Mutating a nanobody against a Mesorhizobium helix-turn-helix regulator

The target was a helix-turn-helix transcriptional regulator from Mesorhizobium, possibly just one domain of the full protein.

Target sequence: MTKVEHLTPHQSREARRLLNWSRVRLAVKSSLGEGTIGDFENGRRIPRSWKLAAMRQALEGAGVVFAVGGPKLSDPPKGEAGTATPDG

The site centred on a helical stretch bearing V24, R25, A27 and V28, with the loop residue S22 before it. It continued through the S31–L32–G33 loop to E34, with W50 at its edge. The binder was a nanobody, numbered here sequentially rather than by an antibody scheme.

Starting nanobody: QVQLQESGGGLVQAGGSLRLSCAASGTINSDSITGWYRQAPGKEREFVAAITRRGNTDYADSVKGRFTISRDNAKNTVYLQMNSLKPEDTAVYYCAVLNFSGRSGDATFYWGQGTQVTVSS

Folding the sequences together gives this model.
């Protein structure tokens, strides 16, 4: 079984910019350390695949679509819990 | 395990100020993130503010410029200074800590019991 890395540093930064999210917001939404995200986005370290998946899932849950030409916003899912408010 | 004790809630007139405190005990990783969330009657719990151990902050748009999150690392305590309070800020405010294991980075949210903030017009 082959695991493919989907999220790149540039995609993560661009997605956050589209959402107007700080690294702290992505950290909370993905349940990862802010330093982990920073190291990834600055090219210092590639996290394990489950961490990359968690970041991608958080960004997609907020409405980002990772298309061939780069990330873009979609309409957020209507009525879905947790997309605009963090849950504990 | 992490234990959280909140204080500082109460009744205040619109335009007034309150300061919430969240004292944490237990083992907390240096990567932990502490935040405040709130839940008004009939609404979903929403993010208010968060702070990292290094002092990096994030705020919900609805409170930016009015609320300030800060921390005192020596006391292991996080504060939420709430200024220019509005009736729509009325909610139960919850302190939360996102803590990490040192090995896999697995995260656990710990929650306080909540403190009521009521802003009268």

All structures and outcomes described here were computed from models of the interface, and none was measured. In the starting model, the nanobody's CDR2 faced the target's S22, V24, R25 and E34, with framework residue F47 also against R25. I33 of CDR1 lay on the target's A27 and V28, and CDR3 covered the S31 loop. Each variant was compared with the parent sequence, meaning the best design at that point.

S104→T, in CDR3, scored about level with the parent sequence. The serine had only grazed the target's W50, and the threonine made no lasting contact. Elsewhere, the nanobody's N56 gained packing against target E34. An extra methyl group at this peripheral position seemed to matter little, and the mutation was not kept.

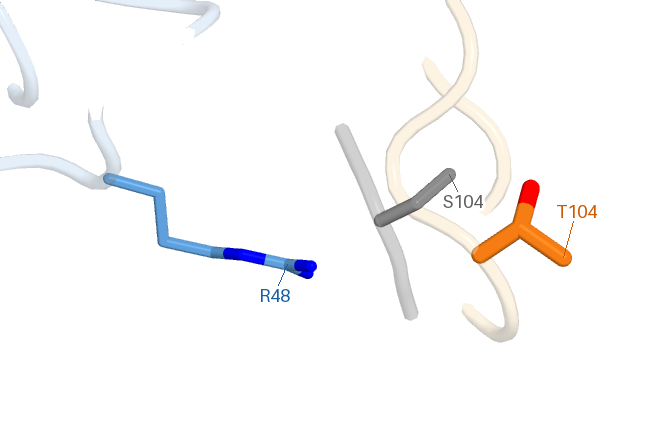
S104→T is shown near target R48, with the old side chain in gray, the new one in orange and target residues in blue. These views use one predicted model apiece and draw its polar contacts as dashes; the text follows the consensus of the predictions, so the two can differ.

D31→R/D58→S was predicted to bind far worse. D31, in CDR1, had only brushed the target's G33. D58, in CDR2, had hydrogen-bonded to target S22, packed against V24 and R25, and formed a salt bridge with R25. The variant could not be placed reliably on the target, so there were no new contacts to read. Serine cannot supply a salt bridge, which made D58 the likelier cause, although the charge reversal at 31 could have contributed.

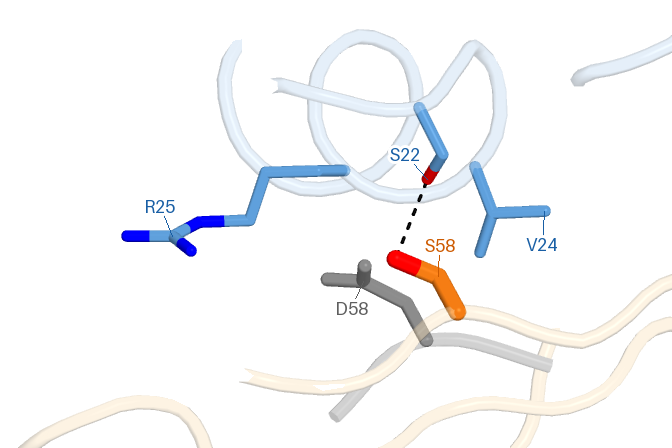
D58→S is shown with target S22, V24 and R25.

For F100→Y/F109→D, both in CDR3, the predicted effect was strongly negative. F100 had rested on the target's S31, L32 and G33, while F109 had lightly touched V28 and S31. The variant had no dependable binding mode. Both mutations put polar groups where plain aromatic rings had been, and such groups are costly to bury without partners, but their effects could not be separated.

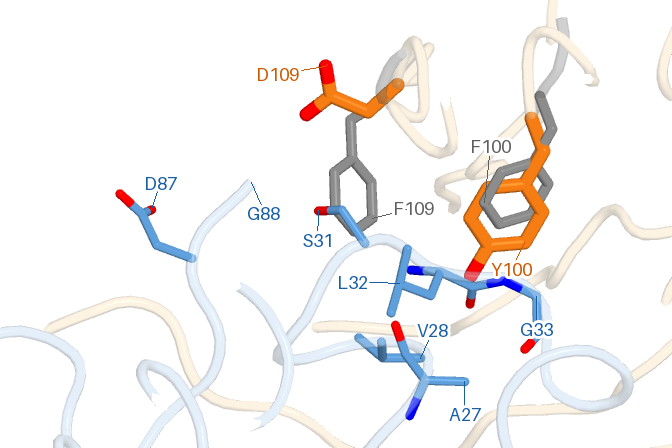
F100→Y/F109→D is overlaid on the parent's pose, with target residues including V28, S31, L32 and G33.

A107→T was expected to hurt a great deal. This CDR3 alanine had packed against the target's S31, and with threonine the modelled complex became uncertain. Threonine branches right beside the backbone, so a reasonable inference was that CDR3 ran too close to the target here to admit the extra bulk.

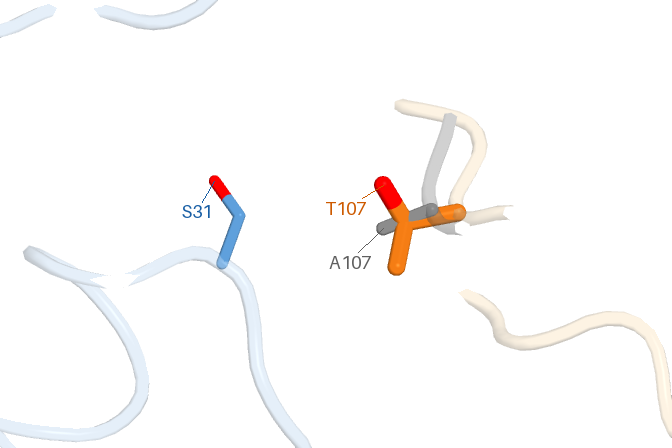
A107→T is shown beside target S31.

F100→K/G105→D scored far below the parent sequence. It replaced the ring lying across the target's S31–G33 loop with a flexible, charged chain, and added an acid at a CDR3 glycine that had just reached target W50. No convincing complex emerged. Lost packing at 100 or reduced backbone freedom at 105 could each have been responsible.

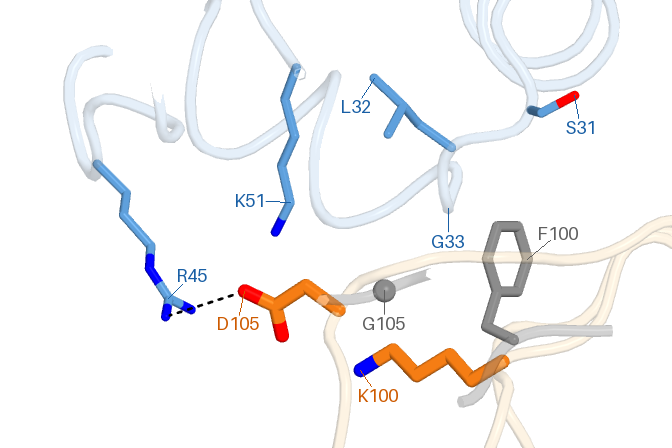
F100→K/G105→D is shown with target S31, L32, G33, R45 and K51.

I33→R/D58→W was predicted to bind much worse. The nanobody's I33 had made a hydrophobic contact with target A27 and V28, a poor setting for arginine. Tryptophan at 58 was much larger than aspartate and had no charge to pair with target R25. The model settled on no clear pose, and either change might have been enough.

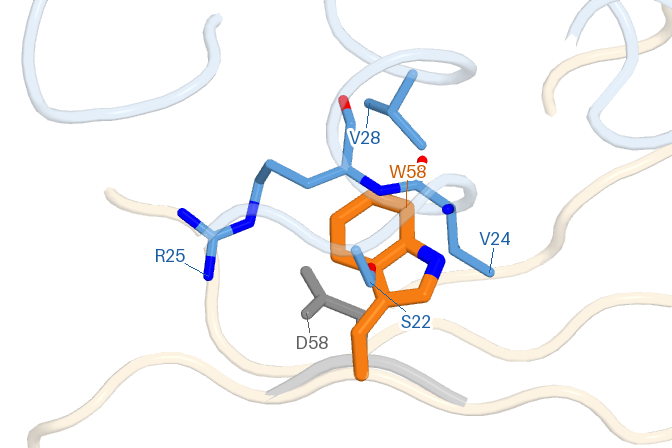
D58→W is superimposed on the parent's pose, with target S22, V24, R25 and V28.

The predicted effect of D58→N was also strongly negative. Asparagine is nearly the same size as aspartate and can still form hydrogen bonds, yet the well-defined arrangement around the target's S22, V24 and R25 gave way to an uncertain one. This single mutation pointed to the negative charge, and its salt bridge to R25, as the essential feature. That reading also fitted the serine and tryptophan variants.

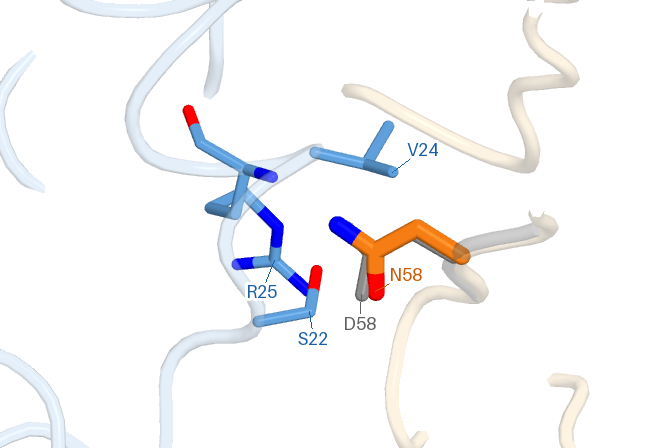
D58→N is laid onto the parent's pose, with target S22, V24 and R25.

N29→S, in CDR1, was predicted to bind better. Neither the asparagine nor the serine touched the target consistently, so the contacts did not explain the gain. An indirect effect on the shape of CDR1 was possible but not shown. This variant became the parent sequence.

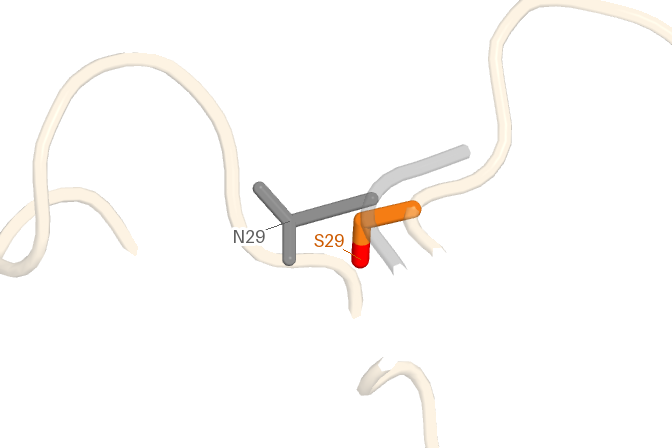
N29→S is shown, with no target residue near enough to be drawn.

T52→L/F100→L scored far below the new parent. T52, in CDR2, had packed against the target's V24 and E34, and F100 had covered the S31–G33 loop. With both leucines, the nanobody's position was no longer well defined. Leucine at 52 put more nonpolar bulk beside an acid, while at 100 it kept hydrophobicity but lost the flat ring. Neither could be blamed alone.

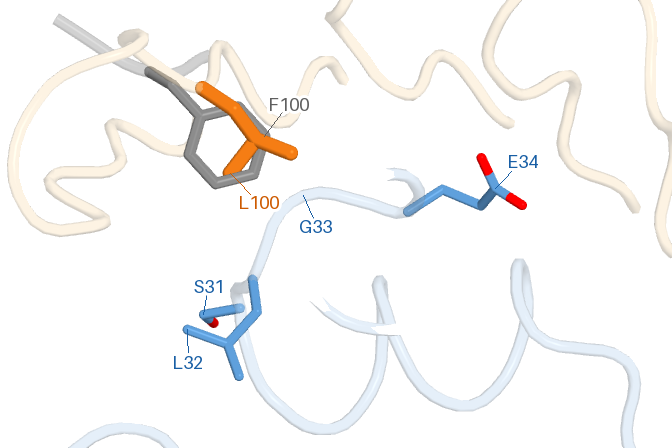
F100→L is overlaid on the parent's pose, with target S31, L32, G33 and E34.

D106→E was expected neither to help nor to hurt appreciably. This CDR3 residue had no steady contact with the target in either form, and lengthening it by one methylene preserved its charge. The parent sequence stayed as it was.

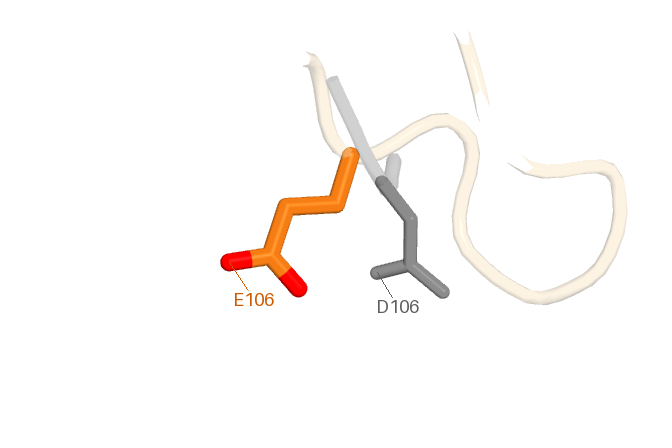
D106→E is shown, with no target residue within drawing range.

F100→D was predicted to bind far worse. A small acid replaced the ring that had packed on the target's S31, L32 and G33, and no trustworthy pose remained. Made alone, this mutation showed that the position mattered in the model. Together with the paired tyrosine, lysine and leucine variants, it suggested that this loop was best covered by a flat, nonpolar side chain, though only aspartate was tested separately.

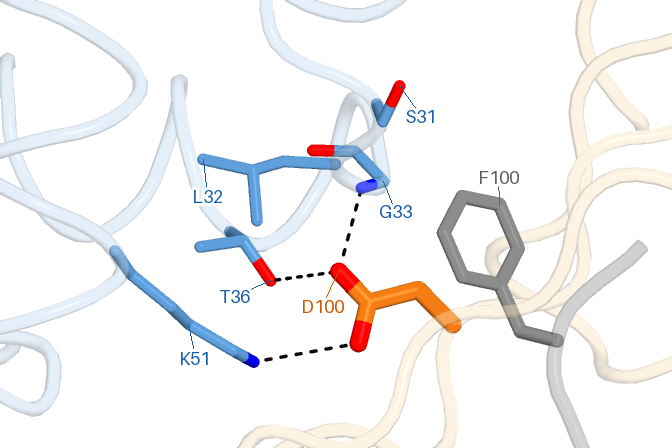
F100→D is shown with target S31, L32, G33, T36 and K51.

L98→K/F109→Y was expected to hurt badly. In CDR3, L98 had packed against the target's S31, and F109 had skimmed V28 and S31. The variant yielded no reliable complex. A lysine charge and a tyrosine hydroxyl may both have been awkward near this uncharged patch, but the pair did not reveal which mattered more.

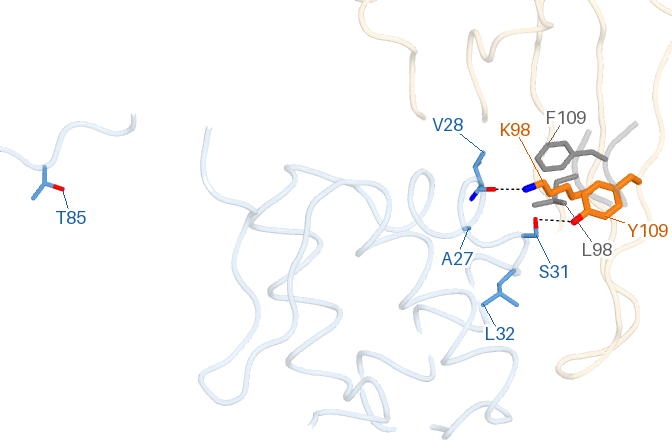
L98→K/F109→Y is shown with target residues including A27, V28, S31 and L32.

F109→M scored about the same as the parent sequence and was not carried forward. Methionine lost the phenylalanine's faint contacts with target V28 and S31 at no evident cost. The ring therefore seemed dispensable, at least when replaced by another hydrophobic group. The earlier losses involving 109 could have come from the more polar replacements or from their partner mutations.

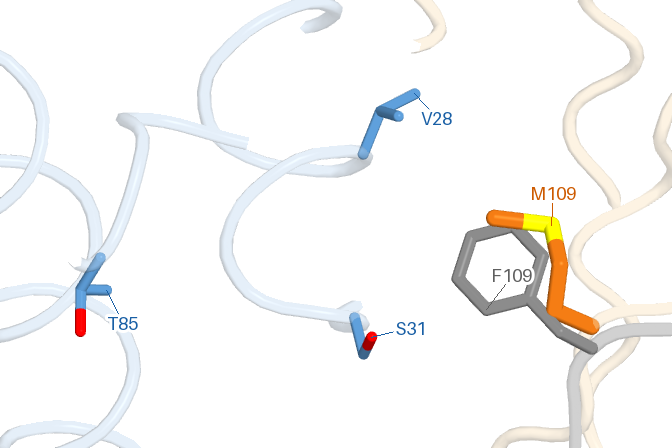
F109→M is shown with target V28, S31 and T85.

For T52→R/A107→P, the predicted effect was large and negative. The original residues had packed on the target's V24 and E34, and on S31, respectively, whereas the variant could not be positioned with confidence. Arginine might in principle have paired with E34, but was perhaps too long for the space. Proline removes the backbone NH and restricts the chain at a position that had already seemed tight. Either could have explained the loss.

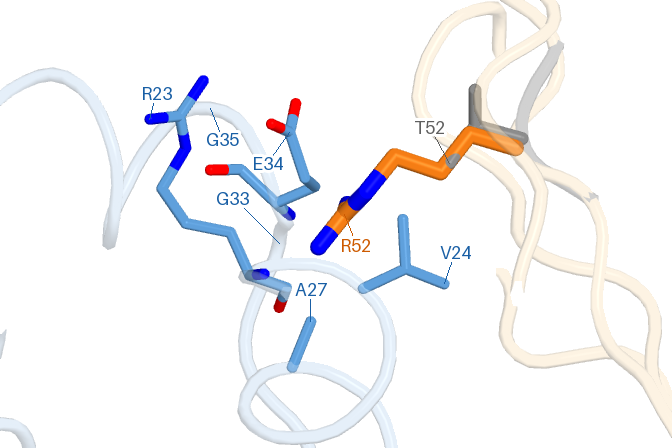
T52→R is superimposed on the parent's pose, with target residues including V24, A27, G33 and E34.

L98→W scored far below the parent sequence. The leucine's packing on target S31 was replaced by no well-determined arrangement. Since tryptophan is also hydrophobic, size or shape was the likely problem. Taken with the paired lysine variant, this suggested a preference for a medium-sized aliphatic residue.

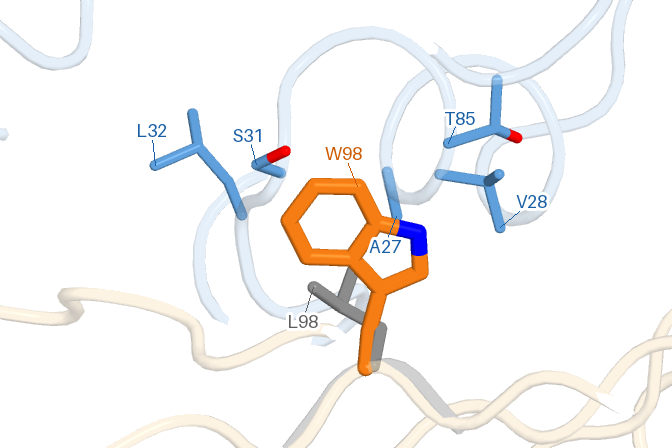
L98→W is laid onto the parent's pose, with target residues including A27, V28, S31 and L32.

A107→G was predicted to bind better. Where alanine had packed against the target's S31, glycine formed a backbone-to-backbone hydrogen bond with it. Removing the methyl group probably let the two main chains approach, consistent with the losses seen with threonine and in the proline pair. Across the interface, the nanobody's D58 gained packing on target S22 and a hydrogen bond to its backbone, and the nanobody's D61 hydrogen-bonded to target N20. The parent sequence now carried N29→S/A107→G.

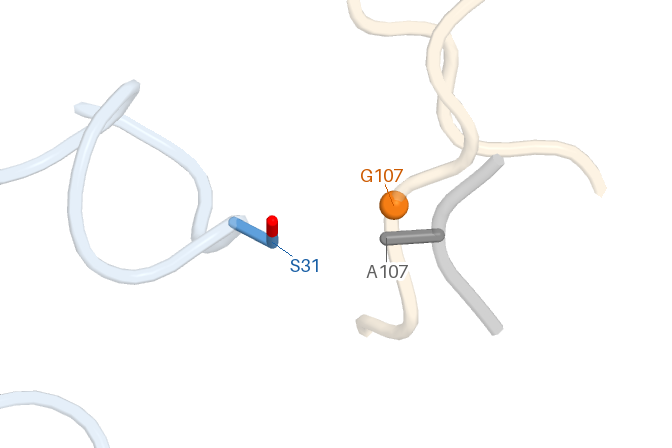
A107→G is shown beside target S31.

T52→N/D106→E scored above that parent and was kept. Threonine had packed against the target's V24 and E34, whereas asparagine packed on E34 and hydrogen-bonded to it, as a short amide is well suited to do. D106 by now lay against target W50, and glutamate retained that contact. The nanobody's I33 gained packing on target V24 and E34. Meanwhile, D58 lost its packing on target S22, D61 its bond to target N20, and F100 its contact with target S31. The new hydrogen bond at 52 was an attractive explanation, since D106→E had earlier been neutral. That test used a different parent, however, so the credit belonged to the pair.

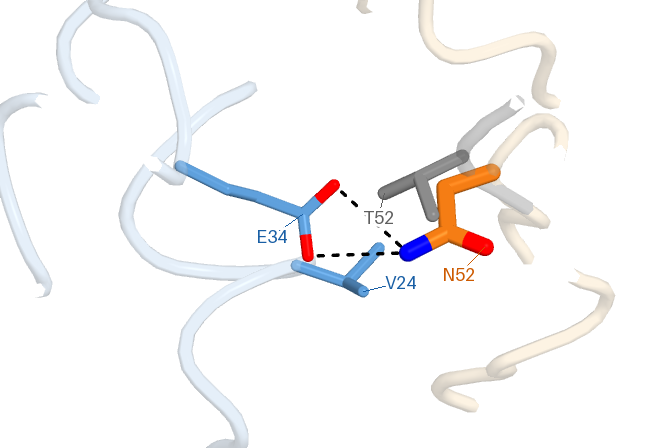
T52→N is shown with target V24 and E34.

The best design overall carried N29→S/T52→N/D106→E/A107→G. It was predicted to bind far better than the starting nanobody, with a confidently modelled interface.

Final nanobody: QVQLQESGGGLVQAGGSLRLSCAASGTISSDSITGWYRQAPGKEREFVAAINRRGNTDYADSVKGRFTISRDNAKNTVYLQMNSLKPEDTAVYYCAVLNFSGRSGEGTFYWGQGTQVTVSS

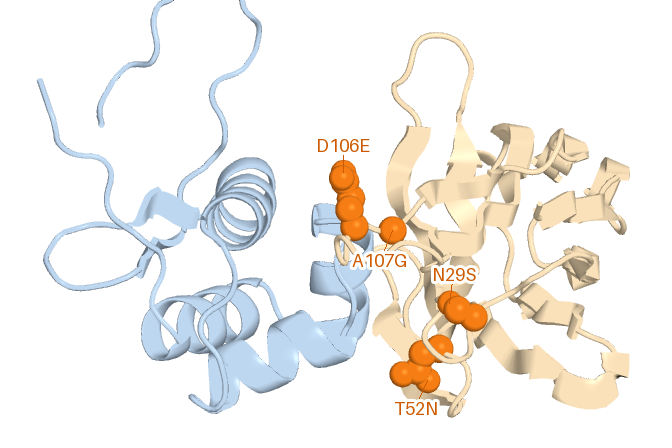
The final complex is shown with the target in pale blue, the nanobody in pale orange and side chains that differ from the start as orange spheres.

Taken together, the predictions favored an aspartate at nanobody position 58, pairing with the target's R25 and hydrogen-bonding to S22. The nanobody's F47 and the backbone of Y59 also engaged R25. The target's V24 and V28 were met by hydrophobic side chains, with I33 reaching both and F47, L98 and F109 lying on V28. Along the target's S31–G33 loop, the models favored leucine at 98, phenylalanine at 100 and glycine at 107, whose backbone could bond to S31. Target E34 appeared to suit a short hydrogen-bond donor such as asparagine at 52, though this was tested only alongside glutamate at 106. Serine at 29 was favored for reasons the contacts left open, while 104, 106 and 109 tolerated conservative changes.

The clearest things to avoid, according to the predictions, were removing the charge at 58, placing an acid at 100, and adding bulk at 98 or 107. Arginine at 33 and long side chains at 52 also looked unfavorable, but only on the weaker evidence of paired mutations.